Mutations in an antibody Fv modelled against Sm D2

Target, small nuclear ribonucleoprotein Sm D2 from saccharomyceta: MDAPDYEFSQGPLRLLATAVQQDKKVLVSLRNTHKLVASVKAFDKHCNMVLENVKEFWYDGEDGNKALRERYTAKMFLRGDSVVLVLHHE

Starting Fv: VH: QVQLQQSGPELVRPGVSVKISCKGSGYNFTEAFLHWVKQSHAKSLEWIGVFIPPFGLKNYNQKFKGRATMTVDKSSSTAYMELARLTSEDSAIYYCARSDEDLEEGIFKYYWGQGTSVTVSS VL: DIVLTQSPASLAVSLGQRATISCRASESVSFGDINLLNWFQQKPGQPPKLLISAASKQVSGVPARFIGSGSGTDFSLNIHPVEEDDTAMYFCQQFLFMPFTFGGGTKLEIK

Structure prediction before any mutation:
Amino acid sequence: MDAPDYEFSQGPLRLLATAVQQDKKVLVSLRNTHKLVASVKAFDKHCNMVLENVKEFWYDGEDGNKALRERYTAKMFLRGDSVVLVLHHE
Amino acid sequence: QVQLQQSGPELVRPGVSVKISCKGSGYNFTEAFLHWVKQSHAKSLEWIGVFIPPFGLKNYNQKFKGRATMTVDKSSSTAYMELARLTSEDSAIYYCARSDEDLEEGIFKYYWGQGTSVTVSS
Amino acid sequence: DIVLTQSPASLAVSLGQRATISCRASESVSFGDINLLNWFQQKPGQPPKLLISAASKQVSGVPARFIGSGSGTDFSLNIHPVEEDDTAMYFCQQFLFMPFTFGGGTKLEIK
């Protein structure tokens, strides 16, 4: 899995290529509703990612009483099919 | 029921600032994706920025960066957008919007405030 | 910025007929298998209302006669049968790349 030796400087995967090249954090929304704030160290054309310094956020509990939970993971492999949305974190 | 109530119309002179409020109902309003959108003369929509308080993310459209400031008061469940150095080009309706990612209802739901008319005249 | 070009800018459709609104993006707004494009309806004097999420997903409470389709750069909103209540502006929005952008809008009138 290597970031930017393809046509990634053009097209949608440049979101990930830019994040790697500029060492920018991203917010990743997952299909399970969790959010990740992390650095992208590598990715591929299928949006699989190697992430570092991952803060994971989710809501736990029942409607009306949900609490925001956090978890830290130093390094994570994220499957691309889990990804809904990627935003650059300023 | 997600409801967003915005502050009332503003008539201001060029060069001043305006600060628009957006009060949300519901338990987690200040934990959602909070957007601000400009609509000039009921046609083109321009995204101003998004603020996601729990994740520390603020991202402004470059066109508004340096003039627009988005903030949130969690205790009152109110979002604010301040736009500085107004010109006649800033006369528009300004919307706040909340977006949620909800797998059961659809991936990207939006709830909009009623809009705040800003008129900049000499 | 990703430019969304809607066509037509306006159309008049007889009651019960089909309205088709096109949205073309200047580059793909698909990421993985997700099309990051929404459709909004805005009736006169009202804020926008989400009709279709992620190109084709029906939003709860939206009539089944609103059907979104497309992928990549080419998207459409079909309204069939058109009803009197459908007089509105319709906007597409991409949310893949910041700044998020909207199409220029399509005005639908019932003739």

In the starting complex, the light chain covers a hydrophobic patch around target helix residues Pro12 to Leu16, chiefly with light-chain Phe31 and Phe97, and reaches strand residues Val84, Leu85 and Leu87. The heavy chain meets target Leu27, Val37, Phe57 and Tyr59, all in strands. Target Arg14, Arg31 and Lys35 each form a salt bridge with the antibody. Numbering is sequential along each chain and follows no antibody scheme. All structures and outcomes here are computed predictions, not experimental measurements.

Mutant 1. Heavy-chain p.Glu31Asp ranks about level with the starting design. In CDR-H1, Glu31 rests against target Tyr59 and hydrogen-bonds to it through both side chain and backbone. The shorter aspartate keeps the packing but loses both bonds, which suggests that they contribute little. Glutamate stays.

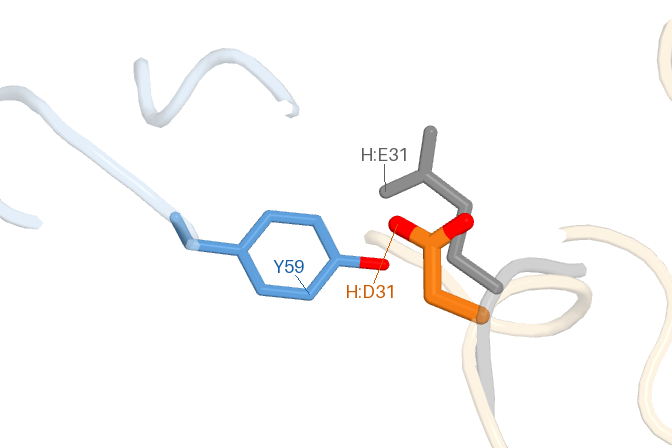
Heavy-chain p.Glu31Asp beside target Tyr59, with the old side chain in gray, the new one in orange and the target in blue. In every panel, a dashed line is a polar contact in that particular model; only those that persist from model to model count as bonds in the text.

Mutant 2. Heavy-chain p.Glu31Trp is computed to be neutral. The indole trades the hydrogen bonds to target Tyr59 for broader packing across target Lys35, Phe57, Tyr59 and Leu68. The position appears to tolerate very different side chains without rewarding the extra surface, and the starting design is kept.

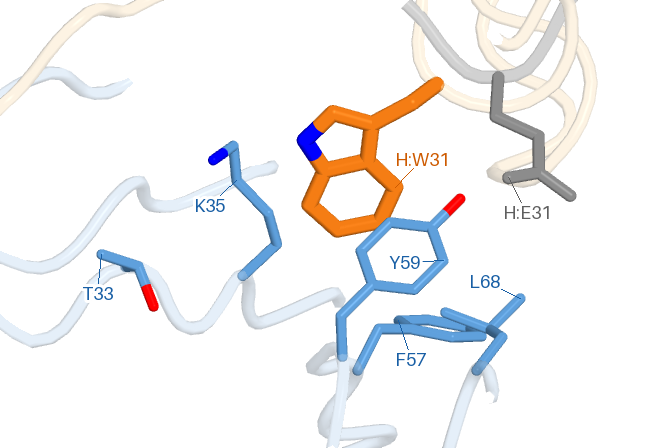
Heavy-chain p.Glu31Trp with target Lys35, Phe57, Tyr59 and Leu68.

Mutant 3. Light-chain p.Leu36Phe + p.Phe100Leu ranks far worse than the starting design. Originally, Leu36 in CDR-L1 sits on target Leu85, and Phe100 in CDR-L3 on target Leu87. The mutant cannot be placed reliably on the target. Both replacements are hydrophobic, so this strand may require particular shapes, although neither mutation can be blamed alone.

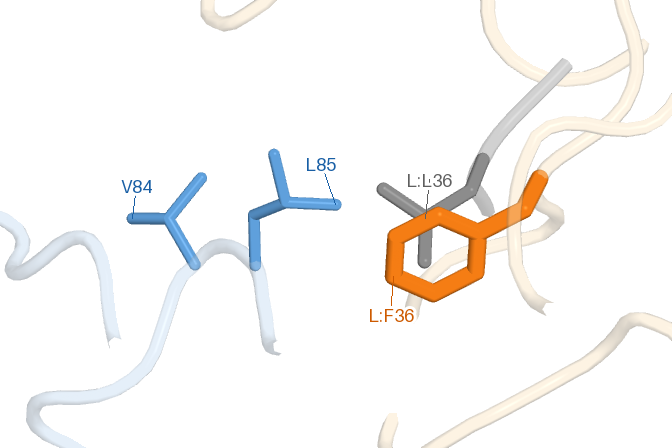
Light-chain p.Leu36Phe with target Val84 and Leu85.

Mutant 4. With light-chain p.Gly32Phe + p.Phe97Trp, the design ranks worse. Gly32 in CDR-L1 only grazes target Cys47, whereas Phe97 in CDR-L3 lies against target Pro12, Arg14 and Leu15. Added bulk at either position could crowd the interface, but the modelled complex is too uncertain to show it. Both mutations are dropped.

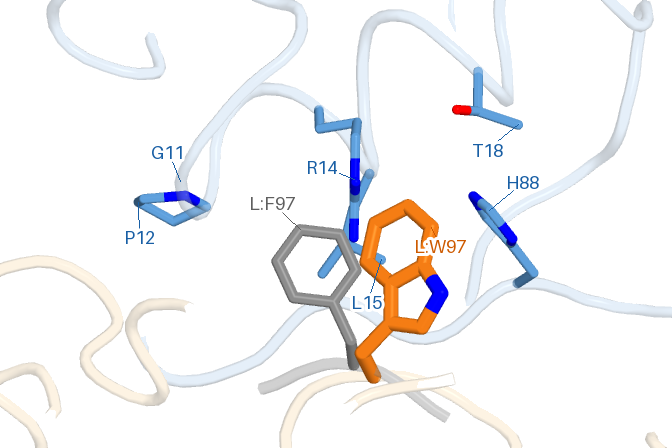
Light-chain p.Phe97Trp with target Pro12, Arg14, Leu15 and His88.

Mutant 5. Heavy-chain p.Asn59Ser is computed to be strongly unfavorable and is discarded. This CDR-H2 asparagine makes only marginal contact with target His88, yet with serine there is no dependable binding arrangement. The starting contacts do not explain so large an effect.

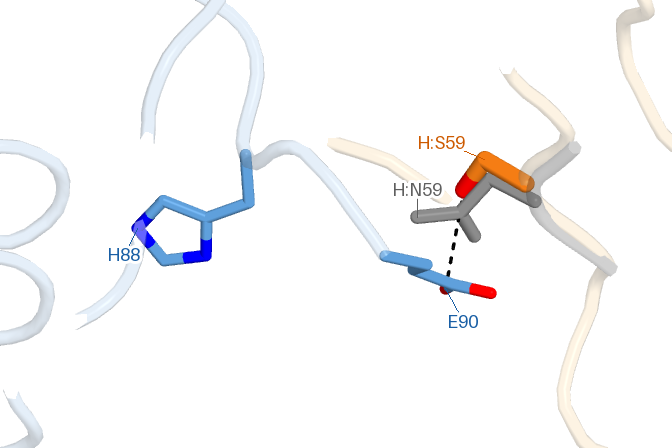
Heavy-chain p.Asn59Ser with target His88 and Glu90.

Mutant 6. Heavy-chain p.Leu57His ranks far worse, leaving the starting design in place. Leu57 in CDR-H2 packs against target Leu27 and His89, while the histidine mutant has no reliably predicted position. A flat, polar imidazole is probably a poor substitute for an aliphatic side chain beside the target leucine.

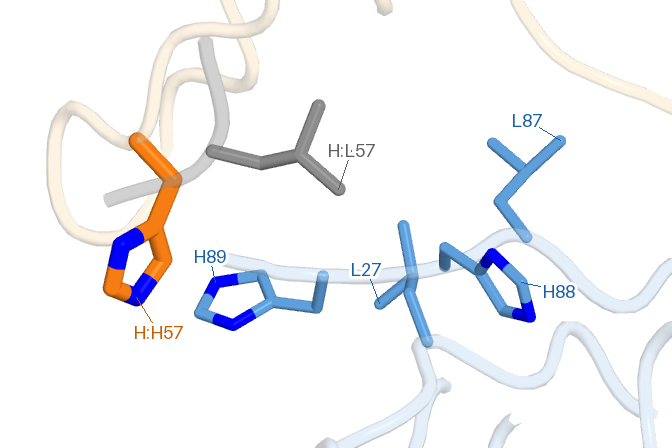
Heavy-chain p.Leu57His with target Leu27, Leu87, His88 and His89.

Mutant 7. Heavy-chain p.Pro54Leu + p.Gly106Glu ranks better and becomes the best design so far. In CDR-H2, Pro54 merely brushes target Phe57, Tyr59 and Leu68, whereas leucine settles onto Leu68. In CDR-H3, glutamate replaces a glycine without steady contacts and forms a salt bridge with target Arg31. Elsewhere, heavy-chain Phe33 gains target Leu27, light-chain Leu96 leaves target Leu15, and heavy-chain Glu31 loses its backbone bond to target Tyr59. The added packing, the charge pairing or both may account for the gain.

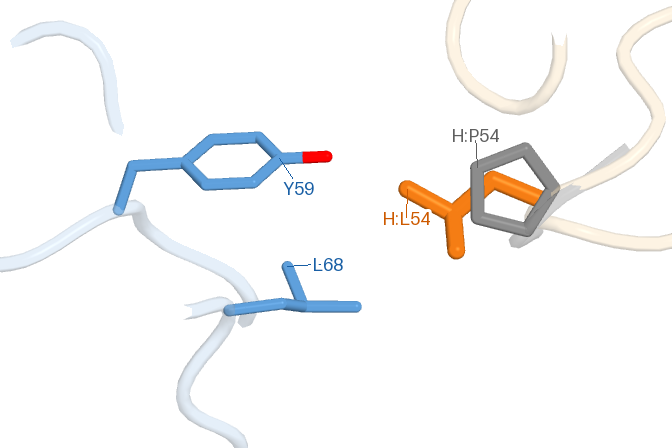
Heavy-chain p.Pro54Leu with target Tyr59 and Leu68.

Mutant 8. The combination heavy-chain p.Lys58His + light-chain p.Phe95Val is computed to be strongly unfavorable relative to mutant 7. Lys58 in CDR-H2 lightly touches target Glu90, as Phe95 in CDR-L3 does target Leu85. The mutant yields no trustworthy complex. Losing a positive charge near the glutamate, or an aromatic ring that supports the loop, might matter, but these slight contacts leave the cause open.

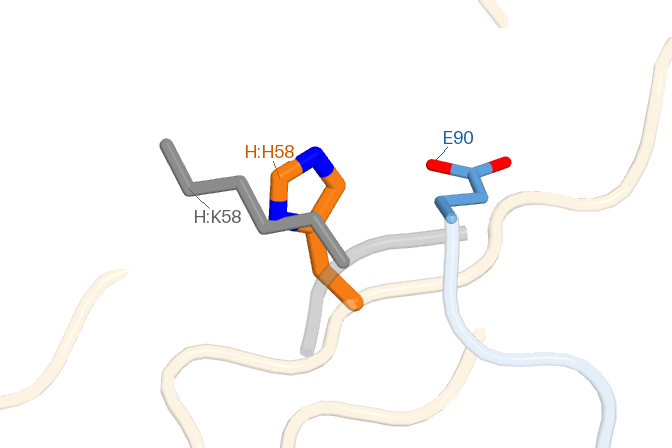
Heavy-chain p.Lys58His with target Glu90.

Mutant 9. Light-chain p.Leu96Tyr leaves the ranking about unchanged and is not kept. Leu96 in CDR-L3 rests on target Pro12. Tyrosine instead packs against target Leu15 and hydrogen-bonds to the backbone of both residues. Light-chain Phe97 gains target Thr18 and His88, while heavy-chain Phe33 shifts from target Leu27 and Lys35 to Leu85. The gains and losses may cancel.

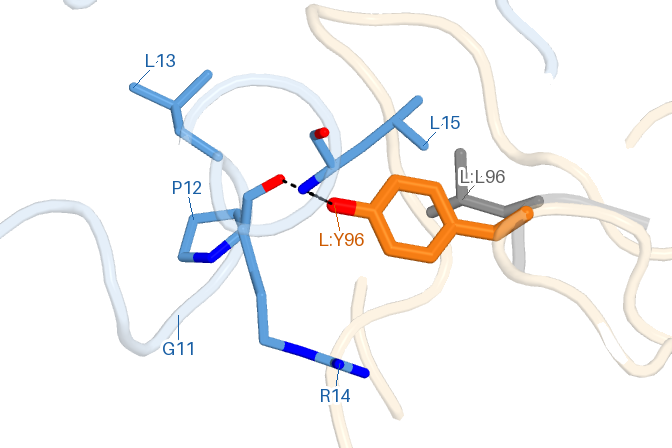
Light-chain p.Leu96Tyr with target residues Gly11 to Leu15.

Mutant 10. Light-chain p.Gly32Asn is computed to be favorable and is carried forward. In mutant 7, this CDR-L1 glycine has no persistent target partner. Asparagine hydrogen-bonds to the backbone of target Gly80 and Val83, with no contact changes elsewhere. The gain belongs to this single mutation, probably because a compact amide can satisfy backbone polar groups beside the hydrophobic patch. The phenylalanine of mutant 4 offers no such chemistry.

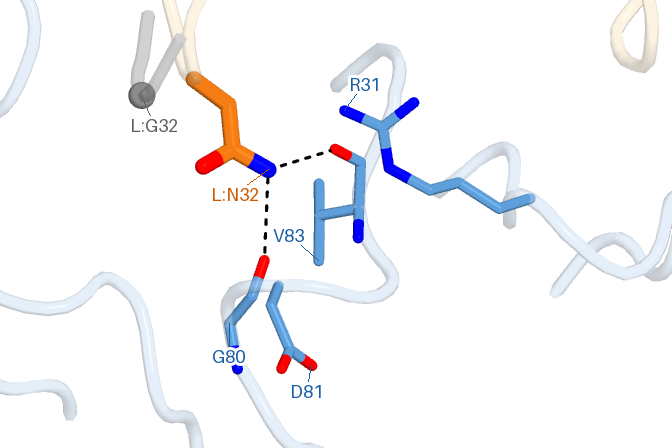
Light-chain p.Gly32Asn with target Arg31, Gly80, Asp81 and Val83.

Mutant 11. Adding heavy-chain p.Phe55Val + light-chain p.Met98Tyr gives a design that ranks better than mutant 10. In CDR-H2, valine keeps the phenylalanine's contacts with target Leu27, Val37 and Phe57, gives up Lys35, and engages target His89 through packing and a bond from its own backbone. In CDR-L3, tyrosine retains the methionine's contact with target Leu87 and adds His88, also bonding to that residue's backbone. Heavy-chain Lys58 and Asn59 lose bonds to the target backbone at Glu90 and His88, respectively. A ring bearing a hydroxyl plausibly suits this strand end, though the mutations are not tested apart. Both are kept.

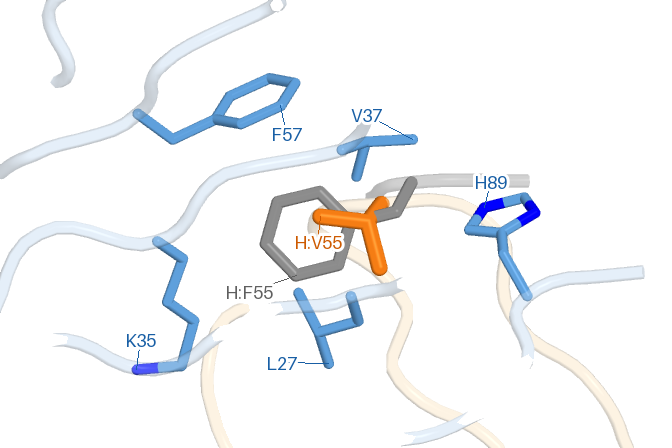
Heavy-chain p.Phe55Val with target Leu27, Lys35, Val37, Phe57 and His89.

Mutant 12. Heavy-chain p.Tyr27Ser + light-chain p.Leu96Tyr ranks worse than mutant 11. Serine removes faint CDR-H1 contacts with target Asp63 and Gly64. Light-chain Tyr96 bonds to the target backbone at Gly11, Pro12, Arg14 and Leu15, but light-chain Ser28, Phe31 and Phe97 all lose their packing against Pro12. Since the same tyrosine is neutral in mutant 9, the penalty may come from the serine or from the changed background.

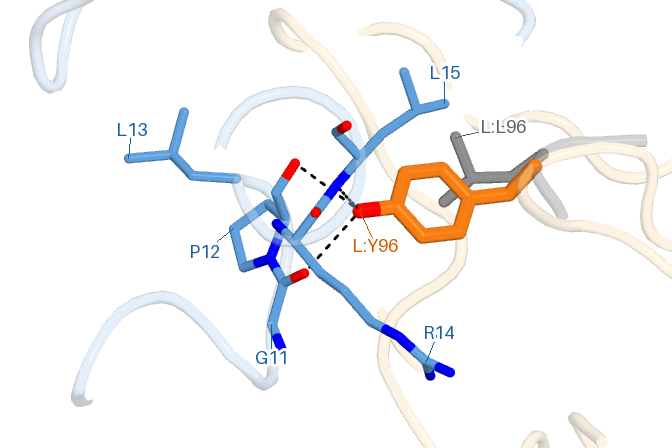
Light-chain p.Leu96Tyr with target Gly11, Pro12, Arg14 and Leu15.

Mutant 13. For light-chain p.Ser30Phe, the computed effect is neutral. Serine and phenylalanine alike only skim target Pro12 from CDR-L1, although light-chain Phe95 gains packing against target Leu85. The new ring apparently finds little to cover, and mutant 11 remains the best design so far.

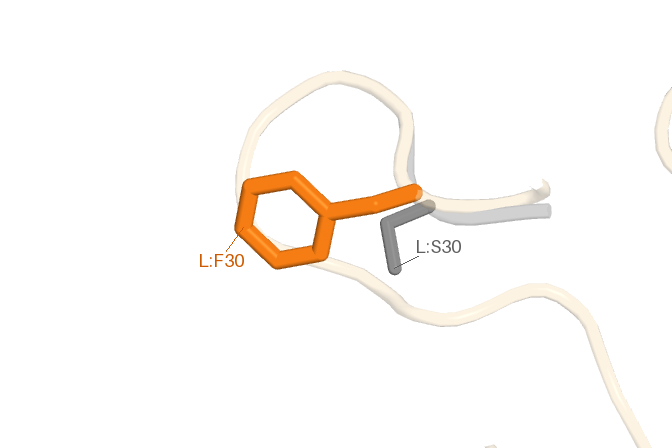
Light-chain p.Ser30Phe, with no target residue near enough to be drawn.

Mutant 14. Heavy-chain p.Gly56Ser + light-chain p.Leu96Phe is computed to be unfavorable and is set aside. Direct contacts change little: CDR-H2 position 56 still grazes target His89, and light-chain position 96 still meets target Pro12. However, light-chain Ser28 and Phe97 lose Pro12, and light-chain Phe31 loses target Leu15. The larger ring may displace its neighbors from the helix, or serine may constrain the heavy-chain loop.

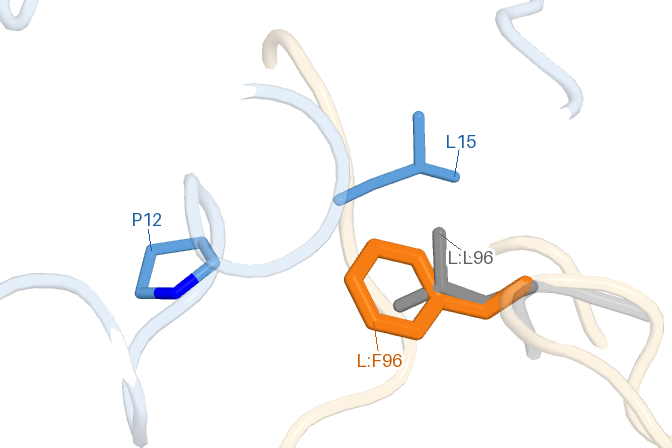
Light-chain p.Leu96Phe with target Pro12 and Leu15.

Mutant 15. Heavy-chain p.Thr30Lys + p.Phe33Ile ranks about the same as mutant 11, which is retained. Lysine gives up the threonine's hydrogen bond to target Tyr59, and isoleucine loses the phenylalanine's packing against target Leu85 and Leu87. Heavy-chain Leu103 meanwhile gains target Ser29. As with mutants 1 and 2, these CDR-H1 contacts seem dispensable.

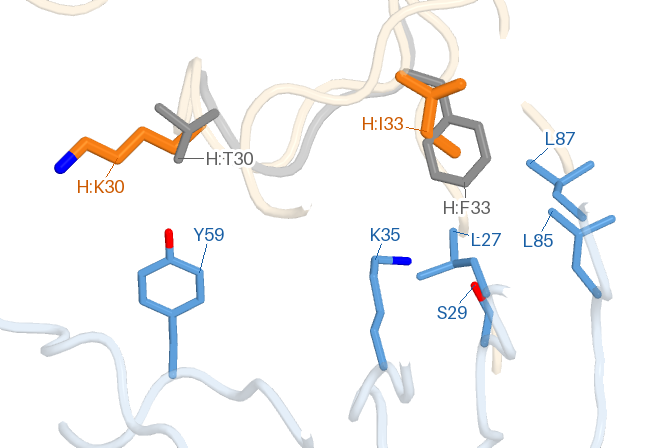
Heavy-chain p.Thr30Lys + p.Phe33Ile with target Leu27, Tyr59, Leu85 and Leu87.

Mutant 16. Heavy-chain p.Ile52Tyr + p.Leu103Gly is computed to be favorable, making it the best design so far. In CDR-H2, Ile52 scarcely reaches target Leu27 and Leu87, whereas tyrosine packs against Leu27, joined by heavy-chain Phe33. In CDR-H3, glycine surrenders the leucine's packing against target Thr33 and Val84, while neighboring heavy-chain Glu104 gains a backbone-to-backbone hydrogen bond with target Arg31. The ring may fill spare room and the glycine may let the loop settle closer, but their shares cannot be separated.

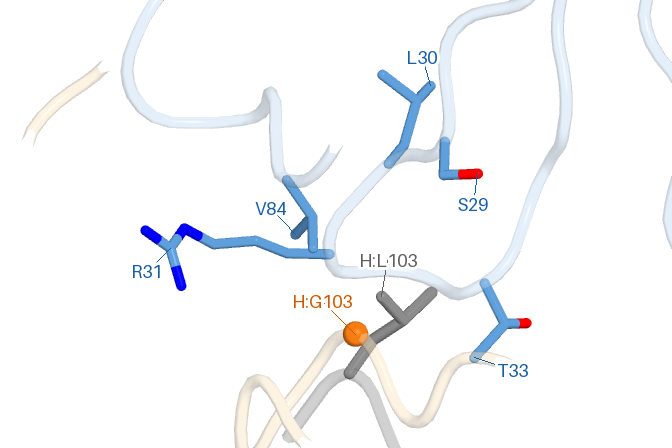
Heavy-chain p.Leu103Gly with target Leu30, Arg31, Thr33 and Val84.

Mutant 17. With light-chain p.Phe97Leu + p.Tyr98Gly, the design ranks worse than mutant 16. Leucine keeps target Leu15 but loses Pro12 and Arg14. Glycine loses the packing against target Leu87 and His88, along with the bond to the His88 backbone. Heavy-chain Lys58 and Asn59 recover their bonds to the target, while heavy-chain Glu104 loses its bond to target Arg31. The recovered bonds apparently cannot make up for the reduced CDR-L3 surface.

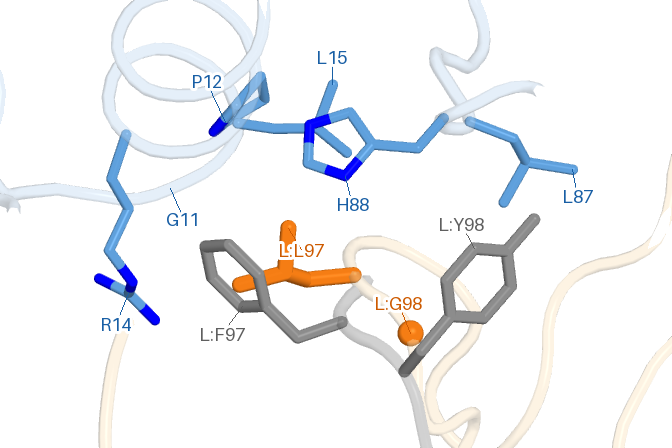
Light-chain p.Phe97Leu + p.Tyr98Gly with target Pro12, Arg14, Leu15, Leu87 and His88.

The best design overall is mutant 16, which ranks far better than the start and has a confidently predicted interface. It carries heavy-chain p.Ile52Tyr + p.Pro54Leu + p.Phe55Val + p.Leu103Gly + p.Gly106Glu and light-chain p.Gly32Asn + p.Met98Tyr.

Final Fv: VH: QVQLQQSGPELVRPGVSVKISCKGSGYNFTEAFLHWVKQSHAKSLEWIGVFYPLVGLKNYNQKFKGRATMTVDKSSSTAYMELARLTSEDSAIYYCARSDEDGEEEIFKYYWGQGTSVTVSS VL: DIVLTQSPASLAVSLGQRATISCRASESVSFNDINLLNWFQQKPGQPPKLLISAASKQVSGVPARFIGSGSGTDFSLNIHPVEEDDTAMYFCQQFLFYPFTFGGGTKLEIK

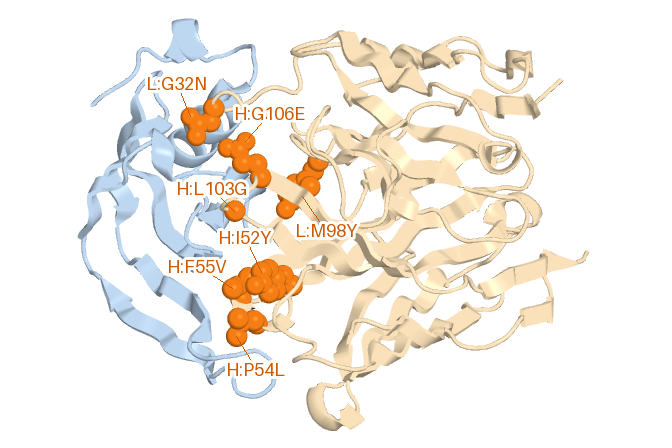
The final complex, with the target in pale blue, the binder in pale orange and side chains that differ from the start as orange spheres.

Against this target, the predictions favor a fitted hydrophobic center. Aromatic light-chain Phe31 and Phe97 cover the target helix around Pro12 and Leu15, while light-chain Leu36, Tyr98 and Phe100 follow the target strand from Leu85 to His88. Aromatic heavy-chain Tyr52 and aliphatic Leu54, Val55 and Leu57 cover the surface around target Leu27 and Phe57.

Around that center, they favor polar groups with specific partners. The clearest case is light-chain Asn32, bonded to the target backbone at Gly80 and Val83. Light-chain Glu27 and heavy-chain Glu101 and Glu106 pair with target Arg14, Lys35 and Arg31, respectively, and heavy-chain Gly103 accompanies a further backbone bond to Arg31. Apart from light-chain Asn32, each retained mutation is supported only as part of a pair.

The predictions disfavor histidine at heavy-chain 57 and serine at heavy-chain 59. They also disfavor exchanging the side chains of light-chain 36 and 100, shrinking light-chain 97 and 98 together, enlarging light-chain 32 and 97 together, and combining heavy-chain His58 with light-chain Val95. Lost packing on target Pro12 recurs among designs that rank worse, so it appears worth protecting, whereas aromatic additions at heavy-chain 31 or light-chain 30 and 96 bring no computed benefit.